# Side-chain swaps in an antibody Fv against Candida albicans PGA10

The target is the CFEM domain of the GPI-anchored hemophore PGA10 from Candida albicans: NAYTAYPSVAKTASINGFADKIYDQLPECAKECVKQSTSNTPCPYWDTGCLCVMPQFGGAIGDCVAKNCKGKEVDSVESLATSICSSAGVGEPYWMIPSSVSDALAKAANAA

The starting Fv, numbered sequentially along each chain, is: VH: EVQLVQSGAEVKKPGSSVKVSCKASGYISIFDFFSWVRQAPGQGLEWMGEIFLLDGLTYYAQKFQGRVTITADESTSTAYMELSSLRSEDTAVYYCARSNVFTRLYDYWGQGTLVTVSS VL: NFMLTQPHSVSESPGKTVTISCTRSSGSIGRHDVQWYQQRPGSAPTTVIYRSSERPSGVPDRFSGSIDSSSNSASLTISGLKTEDEADYYCQSSQKIKNEYVFGGGTKLTVL

Predicted starting complex, target first:
Amino acid sequence: NAYTAYPSVAKTASINGFADKIYDQLPECAKECVKQSTSNTPCPYWDTGCLCVMPQFGGAIGDCVAKNCKGKEVDSVESLATSICSSAGVGEPYWMIPSSVSDALAKAANAA
Amino acid sequence: EVQLVQSGAEVKKPGSSVKVSCKASGYISIFDFFSWVRQAPGQGLEWMGEIFLLDGLTYYAQKFQGRVTITADESTSTAYMELSSLRSEDTAVYYCARSNVFTRLYDYWGQGTLVTVSS
Amino acid sequence: NFMLTQPHSVSESPGKTVTISCTRSSGSIGRHDVQWYQQRPGSAPTTVIYRSSERPSGVPDRFSGSIDSSSNSASLTISGLKTEDEADYYCQSSQKIKNEYVFGGGTKLTVL
């Protein structure tokens, strides 16, 4: 069962397993966005790969980014999120977000 | 071990709809995708879309957006693909396939369902 | 929004090595996983390479996948060709961040 082999990370995360990996590289507009609660997921808060596959978690971040960031800022967040999720062992699309959120991010990336 | 068994061949008229089922037996997970790929006679493979079981999210190829609907019934371990407004060029074998989000390996494929669209 | 171009056919003798190319028309091929599928007449496809270079269990190690960023292409290499390798081969890749996949046109491999 492939589910039982999902990626995990050590219990040293300070914000959450997704945010900690990219926080210092994020544009300012996205730094609060990645501080979403993990409590509506079955994931340990430090587990990057688990958080990457939870659309409720990634979707909340993506919606926030689409509202607060634009242009290259959005592209940077998407690149960072994709990179850390790929590194955590998640297959494509690496960062699981709903299609509506993906569309909102694309719109924001084209703004300005 | 998982087996994917699809519904039988169908003959349809232009303008109608077809709904193909794909029943999984064995072990499936909420982290699985059920994907649909078709192949017209003598042609290559064409990805249509998929459903992620965790929350029912669907992803469709732009070509089929508006005509395809992919659903799943977790109680029966069955995925469905419905294609509407059928045309003769929709004549194809329709395959379902399973992967999980971590590998994205299509490790199980259904036997295929021939859908023939003719007047 | 992109195409994957494969040669229509390739042929080679048993025991030899063949390489099937898969060239991406736009976007970097290295930013996305590439899968390779084998399809024998009358059968469903089977996966021979996923994540660009990994083999599913049961696929012989004479099948290998690689990426060449300078030509924006992927390659499937089959060494020690056997008559049973005669089949159609398809590459597959995806779009940036959207979970949409595209197949190449397919390559007919003939083993003489």
């Amino acid at each position: 069962n492939a589910y039982t082999a999902y990626p995990s990370v050590a219990k040293t995360a300070s914000i959450n397993g997704f945010a900690d990996k990219i926080y210092d590289q994020l544009p300012e507009c996205a730094k609060e966005c990645v501080k979403q609660s993990t409590s509506n997921t079955p994931c340990p808060y430090w587990d990057t790969g688990c958080l990457c596959v939870m659309p409720q978690f990634g979707g909340a971040i993506g919606d926030c980014v689409a509202k607060n960031c634009k242009g290259k800022e959005v592209d940077s967040v998407e690149s960072l999120a994709t990179s850390i999720c790929s590194s955590a062992g998640v297959g494509e699309p690496y960062w699981m977000i709903p299609s509506s959120v993906s569309d909102a991010l694309a719109k924001a990336a084209n703004a300005a | 071990e998982v087996q994917l068994v699809q519904s039988g061949a169908e003959v349809k008229k232009p303008g109608s709809s077809v709904k193909v089922s794909c029943k999984a037996s064995g072990y499936i997970s909420i982290f699985d995708f059920f994907s649909w790929v078709r192949q017209a006679p003598g042609q290559g493979l064409e990805w249509m879309g998929e459903i992620f079981l965790l929350d029912g999210l669907t992803y469709y190829a732009q070509k089929f957006q508006g005509r395809v609907t992919i659903t799943a019934d977790e109680s029966t371990s069955t995925a469905y693909m419905e294609l509407s407004s059928l045309r003769s060029e929709d004549t194809a074998v329709y395959y379902c396939a399973r992967s999980n989000v971590f590998t994205r390996l299509y490790d199980y494929w259904g036997q295929g369902t021939l859908v023939t669209v003719s007047s | 929004n992109f195409m994957l171009t494969q040669p229509h056919s390739v042929s080679e003798s048993p025991g030899k090595t063949v390489t099937i190319s898969c060239t991406r028309s736009s976007g970097s091929i290295g930013r996305h996983d590439v899968q390779w599928y084998q399809q024998r007449p009358g059968s469903a496809p089977t996966t021979v390479i996923y994540r660009s270079s990994e083999r599913p269990s049961g696929v012989p190690d004479r099948f290998s996948g690689s990426i060449d960023s300078s030509s924006n292409s992927a390659s499937l290499t089959i060494s020690g060709l056997k008559t049973e390798d005669e089949a159609d081969y398809y590459c597959q890749s995806s779009q940036k961040i959207k979970n949409e996949y595209v197949f190449g046109g397919g390559t007919k491999l003939t083993v003489l």

All structures and binding outcomes here are computational predictions, and none has been measured.

## Heavy p.Phe102Tyr and light p.Glu100Ile

What happens when heavy p.Phe102Tyr adds a hydroxyl to CDR-H3 and light p.Glu100Ile removes a charge from CDR-L3? The variant ranks slightly higher than the start and becomes the baseline, the design that later swaps build on.

Heavy Tyr102 keeps its packing against target Val90 and its backbone hydrogen bond with Gly91, but leaves Tyr6 and Val53. Light 100 has no lasting contact in either form. Nearby, light Lys96 gains salt bridges to target Asp75 and Glu78, and light Tyr101 bonds to the target Glu92 backbone, so the benefit may be indirect.

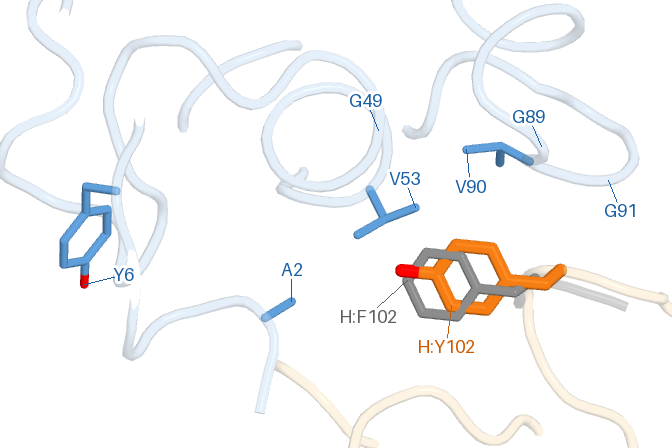
Heavy p.Phe102Tyr, old side chain gray and new orange, with target residues including Tyr6, Val53, Val90 and Gly91 in blue. In every panel, a dashed line is a polar contact in that particular model; the text follows the consensus of the predictions, so the two can differ.

## Heavy p.Tyr59Phe and p.Tyr102His

How does the Fv fare with heavy p.Tyr59Phe in CDR-H2 and heavy p.Tyr102His? It ranks worse, and the baseline stands.

Heavy Phe59 settles against target Met96, which the tyrosine only grazes. Heavy His102 retains the backbone bond but loses target Val90. A smaller, more polar ring may cover that valine poorly, though either swap could be responsible.

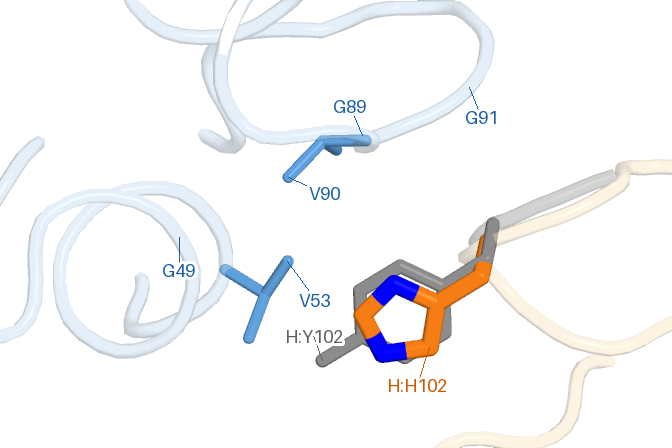
Heavy p.Tyr102His with target Val53, Val90 and Gly91.

## Heavy p.Leu54Trp and light p.His32Asn

What comes of pairing heavy p.Leu54Trp in CDR-H2 with light p.His32Asn in CDR-L1? The result is a poorer predicted binder and is set aside.

Heavy Leu54 touches only target Met54, while tryptophan also reaches Pro42 and Pro55 and hydrogen-bonds to Gln56. Light Asn32 still bonds to target Glu92. Elsewhere, light Tyr101 loses its bond and light Ile97 leaves target Trp95. These mixed changes do not clearly explain the drop.

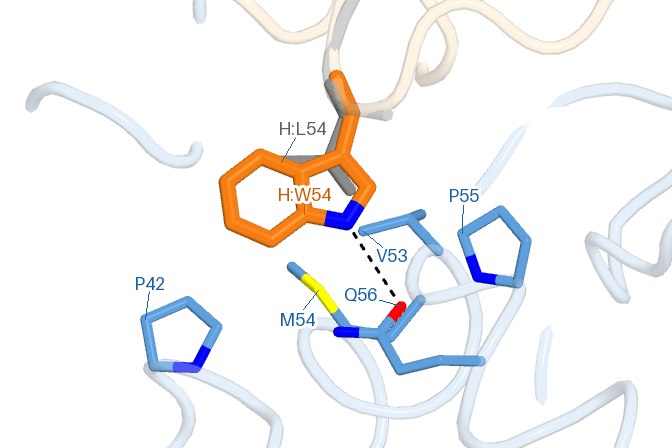
Heavy p.Leu54Trp with target Pro42, Met54, Pro55 and Gln56.

## Light p.Tyr101Phe

Does the hydroxyl removed by light p.Tyr101Phe matter? The variant ranks about level, so tyrosine stays.

Packing against target Glu92 replaces the hydrogen bond to its backbone, which suggests that the bond is dispensable or the packing compensates.

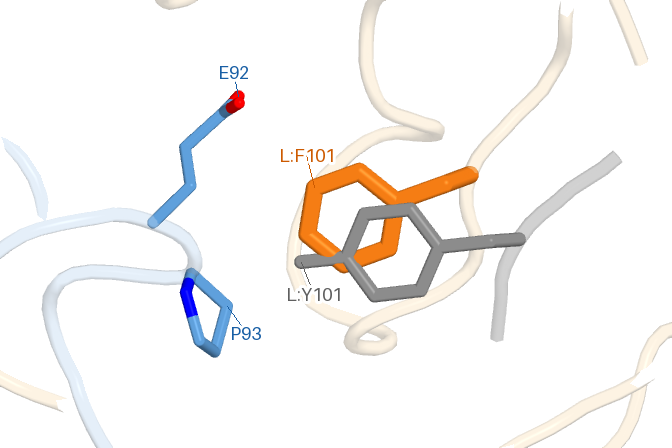
Light p.Tyr101Phe with target Glu92 and Pro93.

## Heavy p.Arg104Asn and light p.Asn99Leu

What if both CDR3 loops change, through heavy p.Arg104Asn and light p.Asn99Leu? The variant ranks far lower, and neither swap is kept.

In the baseline, heavy Arg104 lies along target Gly91 and Glu92 and bonds to the latter's backbone, while light Asn99 rests on target Pro93. The variant cannot be placed reliably on the target, so its contacts are unknown. Asparagine may be too short to do the arginine's job, but that swap is not isolated.

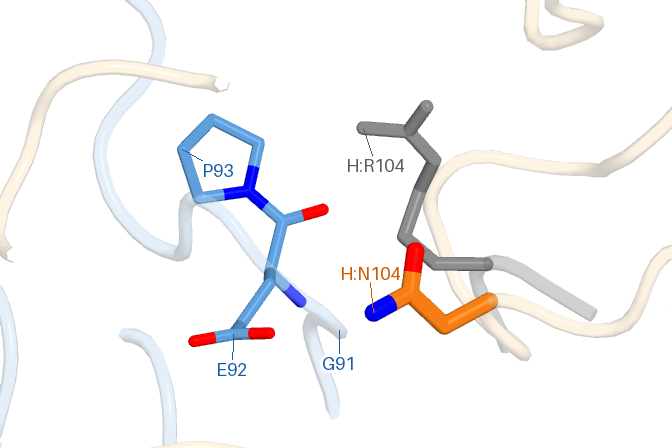
Heavy p.Arg104Asn with target Gly91, Glu92 and Pro93.

## Light p.His32Arg and p.Asn99Gln

Do the longer side chains of light p.His32Arg and p.Asn99Gln shift the ranking? It hardly moves, and the baseline remains.

Light Arg32 trades histidine's hydrogen bond to target Glu92 for packing there and a salt bridge to Glu78. Light Lys96 loses its own bridge to that residue, so the changes may cancel. Light Gln99 stays on target Pro93.

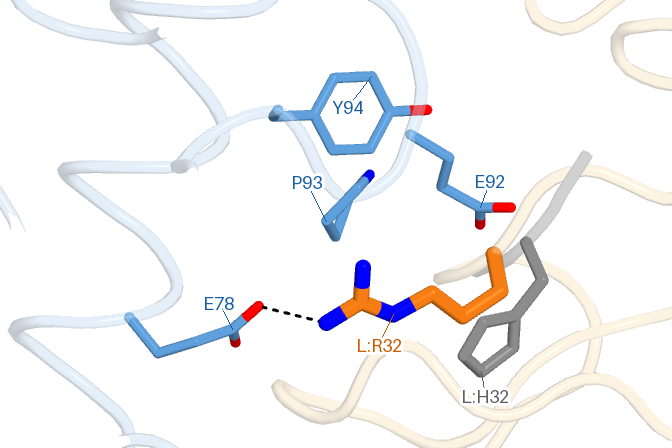
Light p.His32Arg with target Glu78 and Glu92.

## Heavy p.Phe52Tyr and light p.Arg31Lys

Where do the conservative swaps heavy p.Phe52Tyr and light p.Arg31Lys place the Fv? It outperforms the baseline in silico by a wide margin and replaces it.

Heavy Tyr52, in CDR-H2, preserves the ring's packing on target Pro55 and Met96 and adds a hydrogen bond to the Val53 backbone. Heavy Tyr102 also gains contact with target Val53. Light Lys31 merely brushes target Glu92, where arginine has no stable contact. The hydroxyl is the likelier cause, since it finds a polar partner without sacrificing packing, although the swaps are not tested apart.

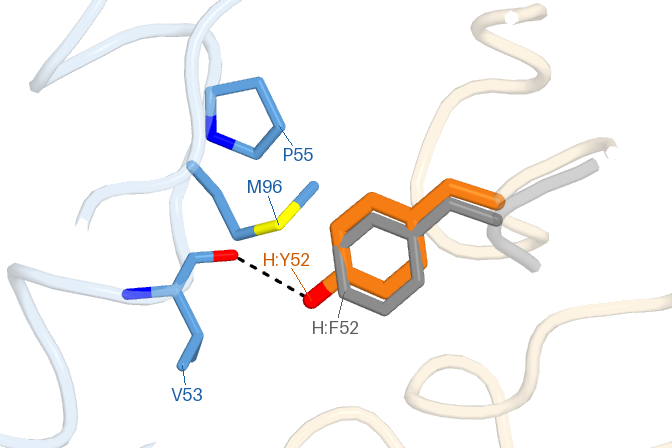
Heavy p.Phe52Tyr with target Val53, Pro55 and Met96.

## Light p.Lys96Arg and p.Asn99His

What do light p.Lys96Arg and p.Asn99His do in CDR-L3? They leave the rank essentially unchanged and are not adopted.

Light Lys96 has no persistent contact in this baseline, whereas arginine lies against target Thr82, Pro93 and Tyr94. Light His99 keeps target Pro93 and adds Met96. Packing lost by light Asp33 and Ile97 may offset these additions.

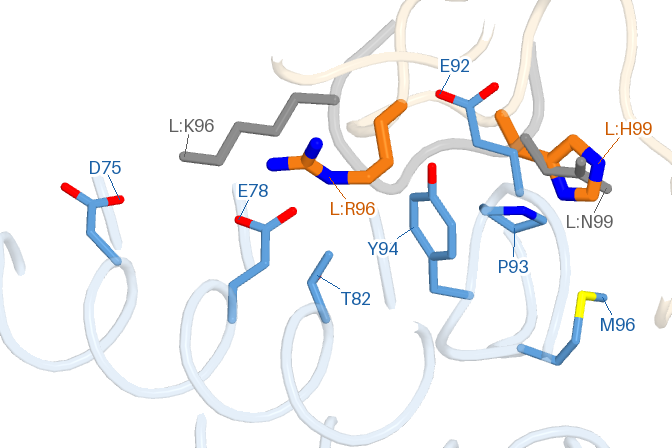
Light p.Lys96Arg and p.Asn99His with target Thr82, Pro93, Tyr94 and Met96.

## Heavy p.Tyr102Ile

How does a branched side chain compare with a ring in heavy p.Tyr102Ile? It underperforms in silico, and tyrosine is retained.

The backbone bond to target Gly91 survives, but packing on Val53 and Val90 disappears. This lone swap suggests that hydrophobicity is not enough, and that reaching these valines takes a broad ring.

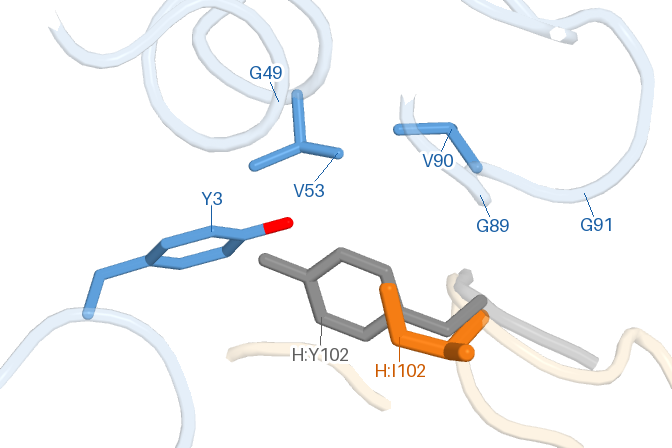
Heavy p.Tyr102Ile with target Val53, Val90 and Gly91.

## Heavy p.Asp55Glu and light p.Asn99Arg

What is the effect of extra reach from heavy p.Asp55Glu and light p.Asn99Arg? The variant is a comparable predicted binder, so the baseline holds.

Heavy Glu55 rests on target Pro55, which aspartate only skims. Light Arg99 keeps target Pro93, adds Ile97, and bonds to the Pro93 and Trp95 backbones. Meanwhile light Lys98 loses its salt bridge to target Asp103, possibly cancelling the gains.

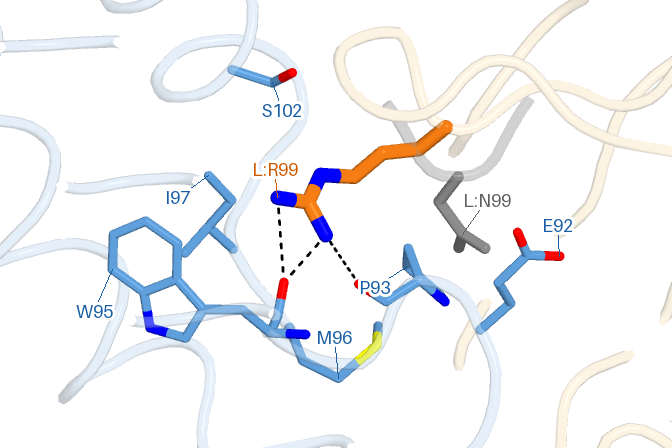
Light p.Asn99Arg with target Pro93, Trp95 and Ile97.

## Heavy p.Asp55Glu and light p.Lys96Pro

And if heavy p.Asp55Glu comes with light p.Lys96Pro? The rank is again similar, and neither carries forward.

Heavy Glu55 meets target Pro55 and Gln56, while light Pro96, like the lysine, has no steady partner. Contacts gained around target Tyr3 and Tyr6 may balance losses around Gly91 and Glu92.

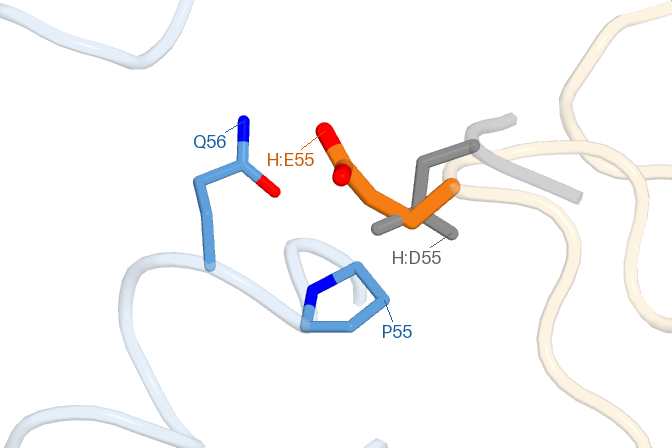
Heavy p.Asp55Glu with target Pro55 and Gln56.

## Heavy p.Asp55Val and p.Tyr102Asn

How do heavy p.Asp55Val and p.Tyr102Asn fare together? They rank slightly lower and are dropped.

Heavy Val55 stays at the fringe, grazing target Pro55 and Gln56. Heavy Asn102 holds the backbone bond but gives up target Val53 and Val90. That fits a preference for a large ring, though the contacts do not explain why the penalty is milder than with isoleucine.

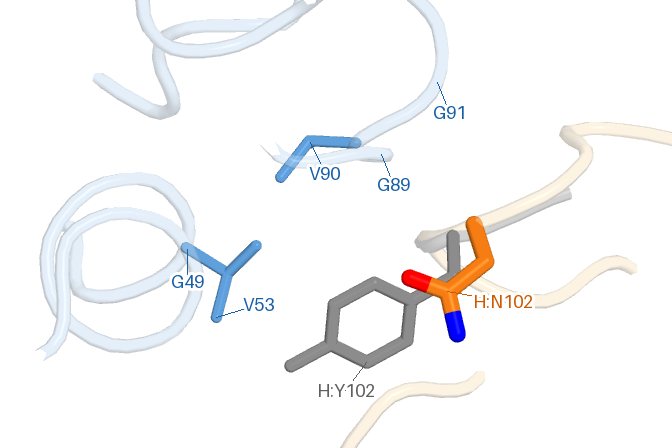
Heavy p.Tyr102Asn with target Val53, Val90 and Gly91.

## Light p.Lys98Leu

What follows when light p.Lys98Leu exchanges a charge for a hydrophobic group? The variant ranks worse, so lysine stays.

The salt bridge to target Asp103 vanishes, and leucine scarcely reaches target Pro93 and Ser102. A charge pair lost with little nearby to replace it is a plausible cause, though heavy Arg104 and light Tyr101 also lose contacts with target Glu92.

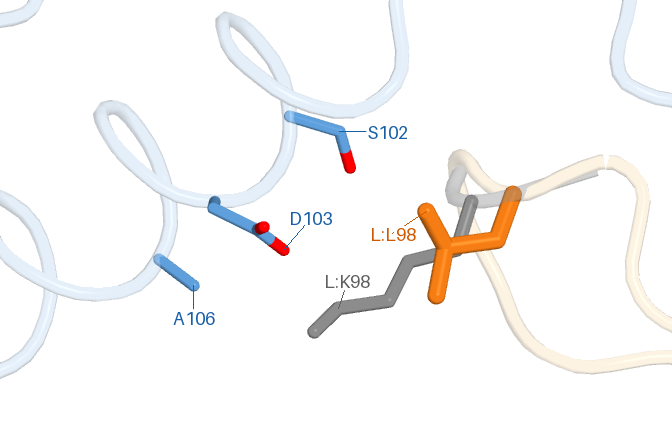
Light p.Lys98Leu with target Ser102, Asp103 and Ala106.

## Light p.Ile97His

Does a polar ring next door, from light p.Ile97His, make a difference? The variant ranks on a par with the baseline, which is kept.

Isoleucine lies against target Glu78, Ile97 and Ser102. Histidine leaves target Ile97 but hydrogen-bonds to Glu78 and, through its backbone, to Ser102. This site appears to accept either chemistry.

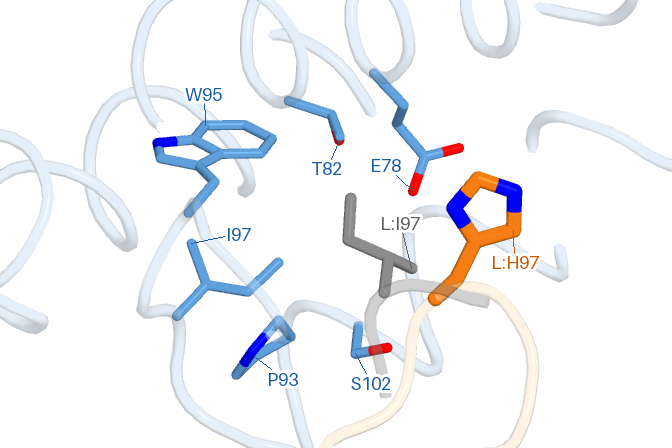
Light p.Ile97His with target Glu78, Ile97 and Ser102.

## Light p.Asn99Phe and p.Tyr101His

Where does the Fv land with light p.Asn99Phe and p.Tyr101His? It roughly ties, leaving the baseline in place.

Light Phe99 spreads from target Pro93 onto Met96 and Ile97, while light His101 loses the bond to the target Glu92 backbone. Light Asp33 also loses its bond to target Tyr94, so added packing may be offset by lost polar contacts.

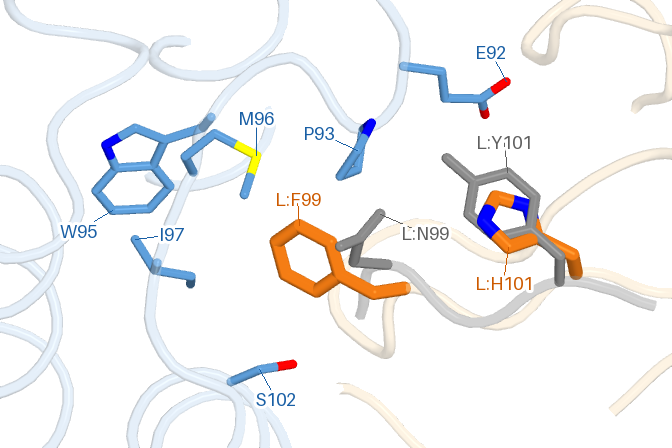
Light p.Asn99Phe and p.Tyr101His with target Glu92, Pro93, Met96 and Ile97.

## Heavy p.Leu54Trp

What does heavy p.Leu54Trp do alone? It gives a slightly better predicted binder and is kept.

The indole retains target Met54, extends to Pro42 and hydrogen-bonds to Gln56, apparently suiting a nonpolar patch with a polar rim. This points to light p.His32Asn as the liability in the earlier pairing, although the baseline has changed since.

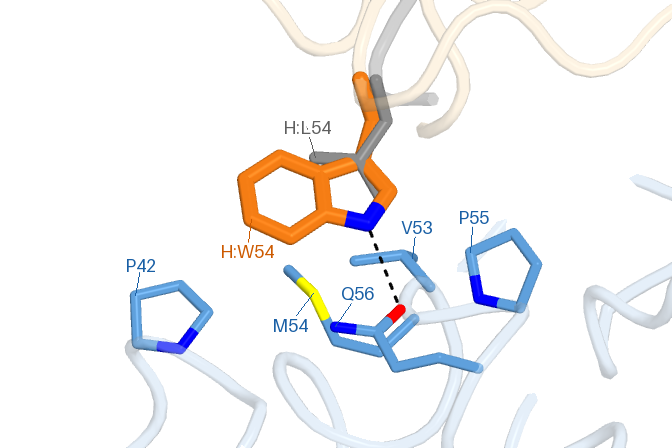
Heavy p.Leu54Trp with target Pro42, Met54 and Gln56.

## What this target wants from a binder

The best design carries heavy p.Phe52Tyr, p.Leu54Trp and p.Phe102Tyr with light p.Arg31Lys and p.Glu100Ile. It ranks far higher than the start, and its interface is predicted with moderate confidence.

Its sequence is: VH: EVQLVQSGAEVKKPGSSVKVSCKASGYISIFDFFSWVRQAPGQGLEWMGEIYLWDGLTYYAQKFQGRVTITADESTSTAYMELSSLRSEDTAVYYCARSNVYTRLYDYWGQGTLVTVSS VL: NFMLTQPHSVSESPGKTVTISCTRSSGSIGKHDVQWYQQRPGSAPTTVIYRSSERPSGVPDRFSGSIDSSSNSASLTISGLKTEDEADYYCQSSQKIKNIYVFGGGTKLTVL

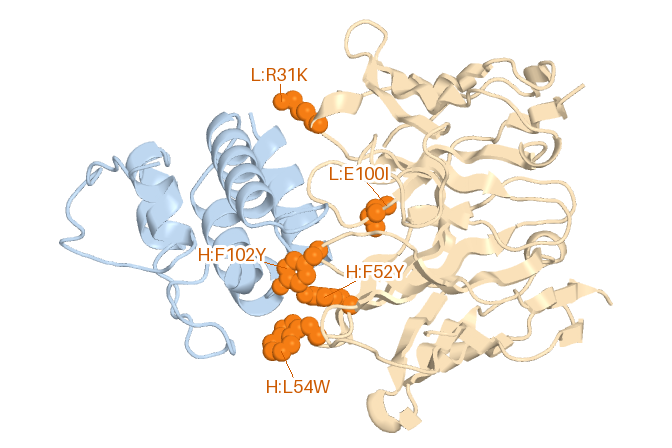
The whole final complex, target pale blue and binder pale orange, with side chains that differ from the start as orange spheres.

On the heavy chain, the predictions favor large aromatics over the target's nonpolar surface. Heavy Tyr52 covers target Pro55 and Met96 while bonding to the Val53 backbone, heavy Trp54 spans target Pro42 and Met54, and heavy Tyr102 sits on target Val90. Heavy Phe31, Phe33, Leu57 and Val101 add packing but are never varied.

Around target Glu92, the predictions favor keeping polar partners, including heavy Arg104 and light His32, and opposite target Asp103 they favor a positive charge at light 98. Light 99 accepts varied side chains, which makes heavy Arg104 the likelier source of the steepest drop.

The predictions disfavor a smaller side chain at heavy 102, leucine at light 98 and, probably, shortening heavy Arg104. Extra contacts from heavy 55 or light 96, 97 and 99 bring no clear predicted gain, so weigh each new contact against what is lost elsewhere.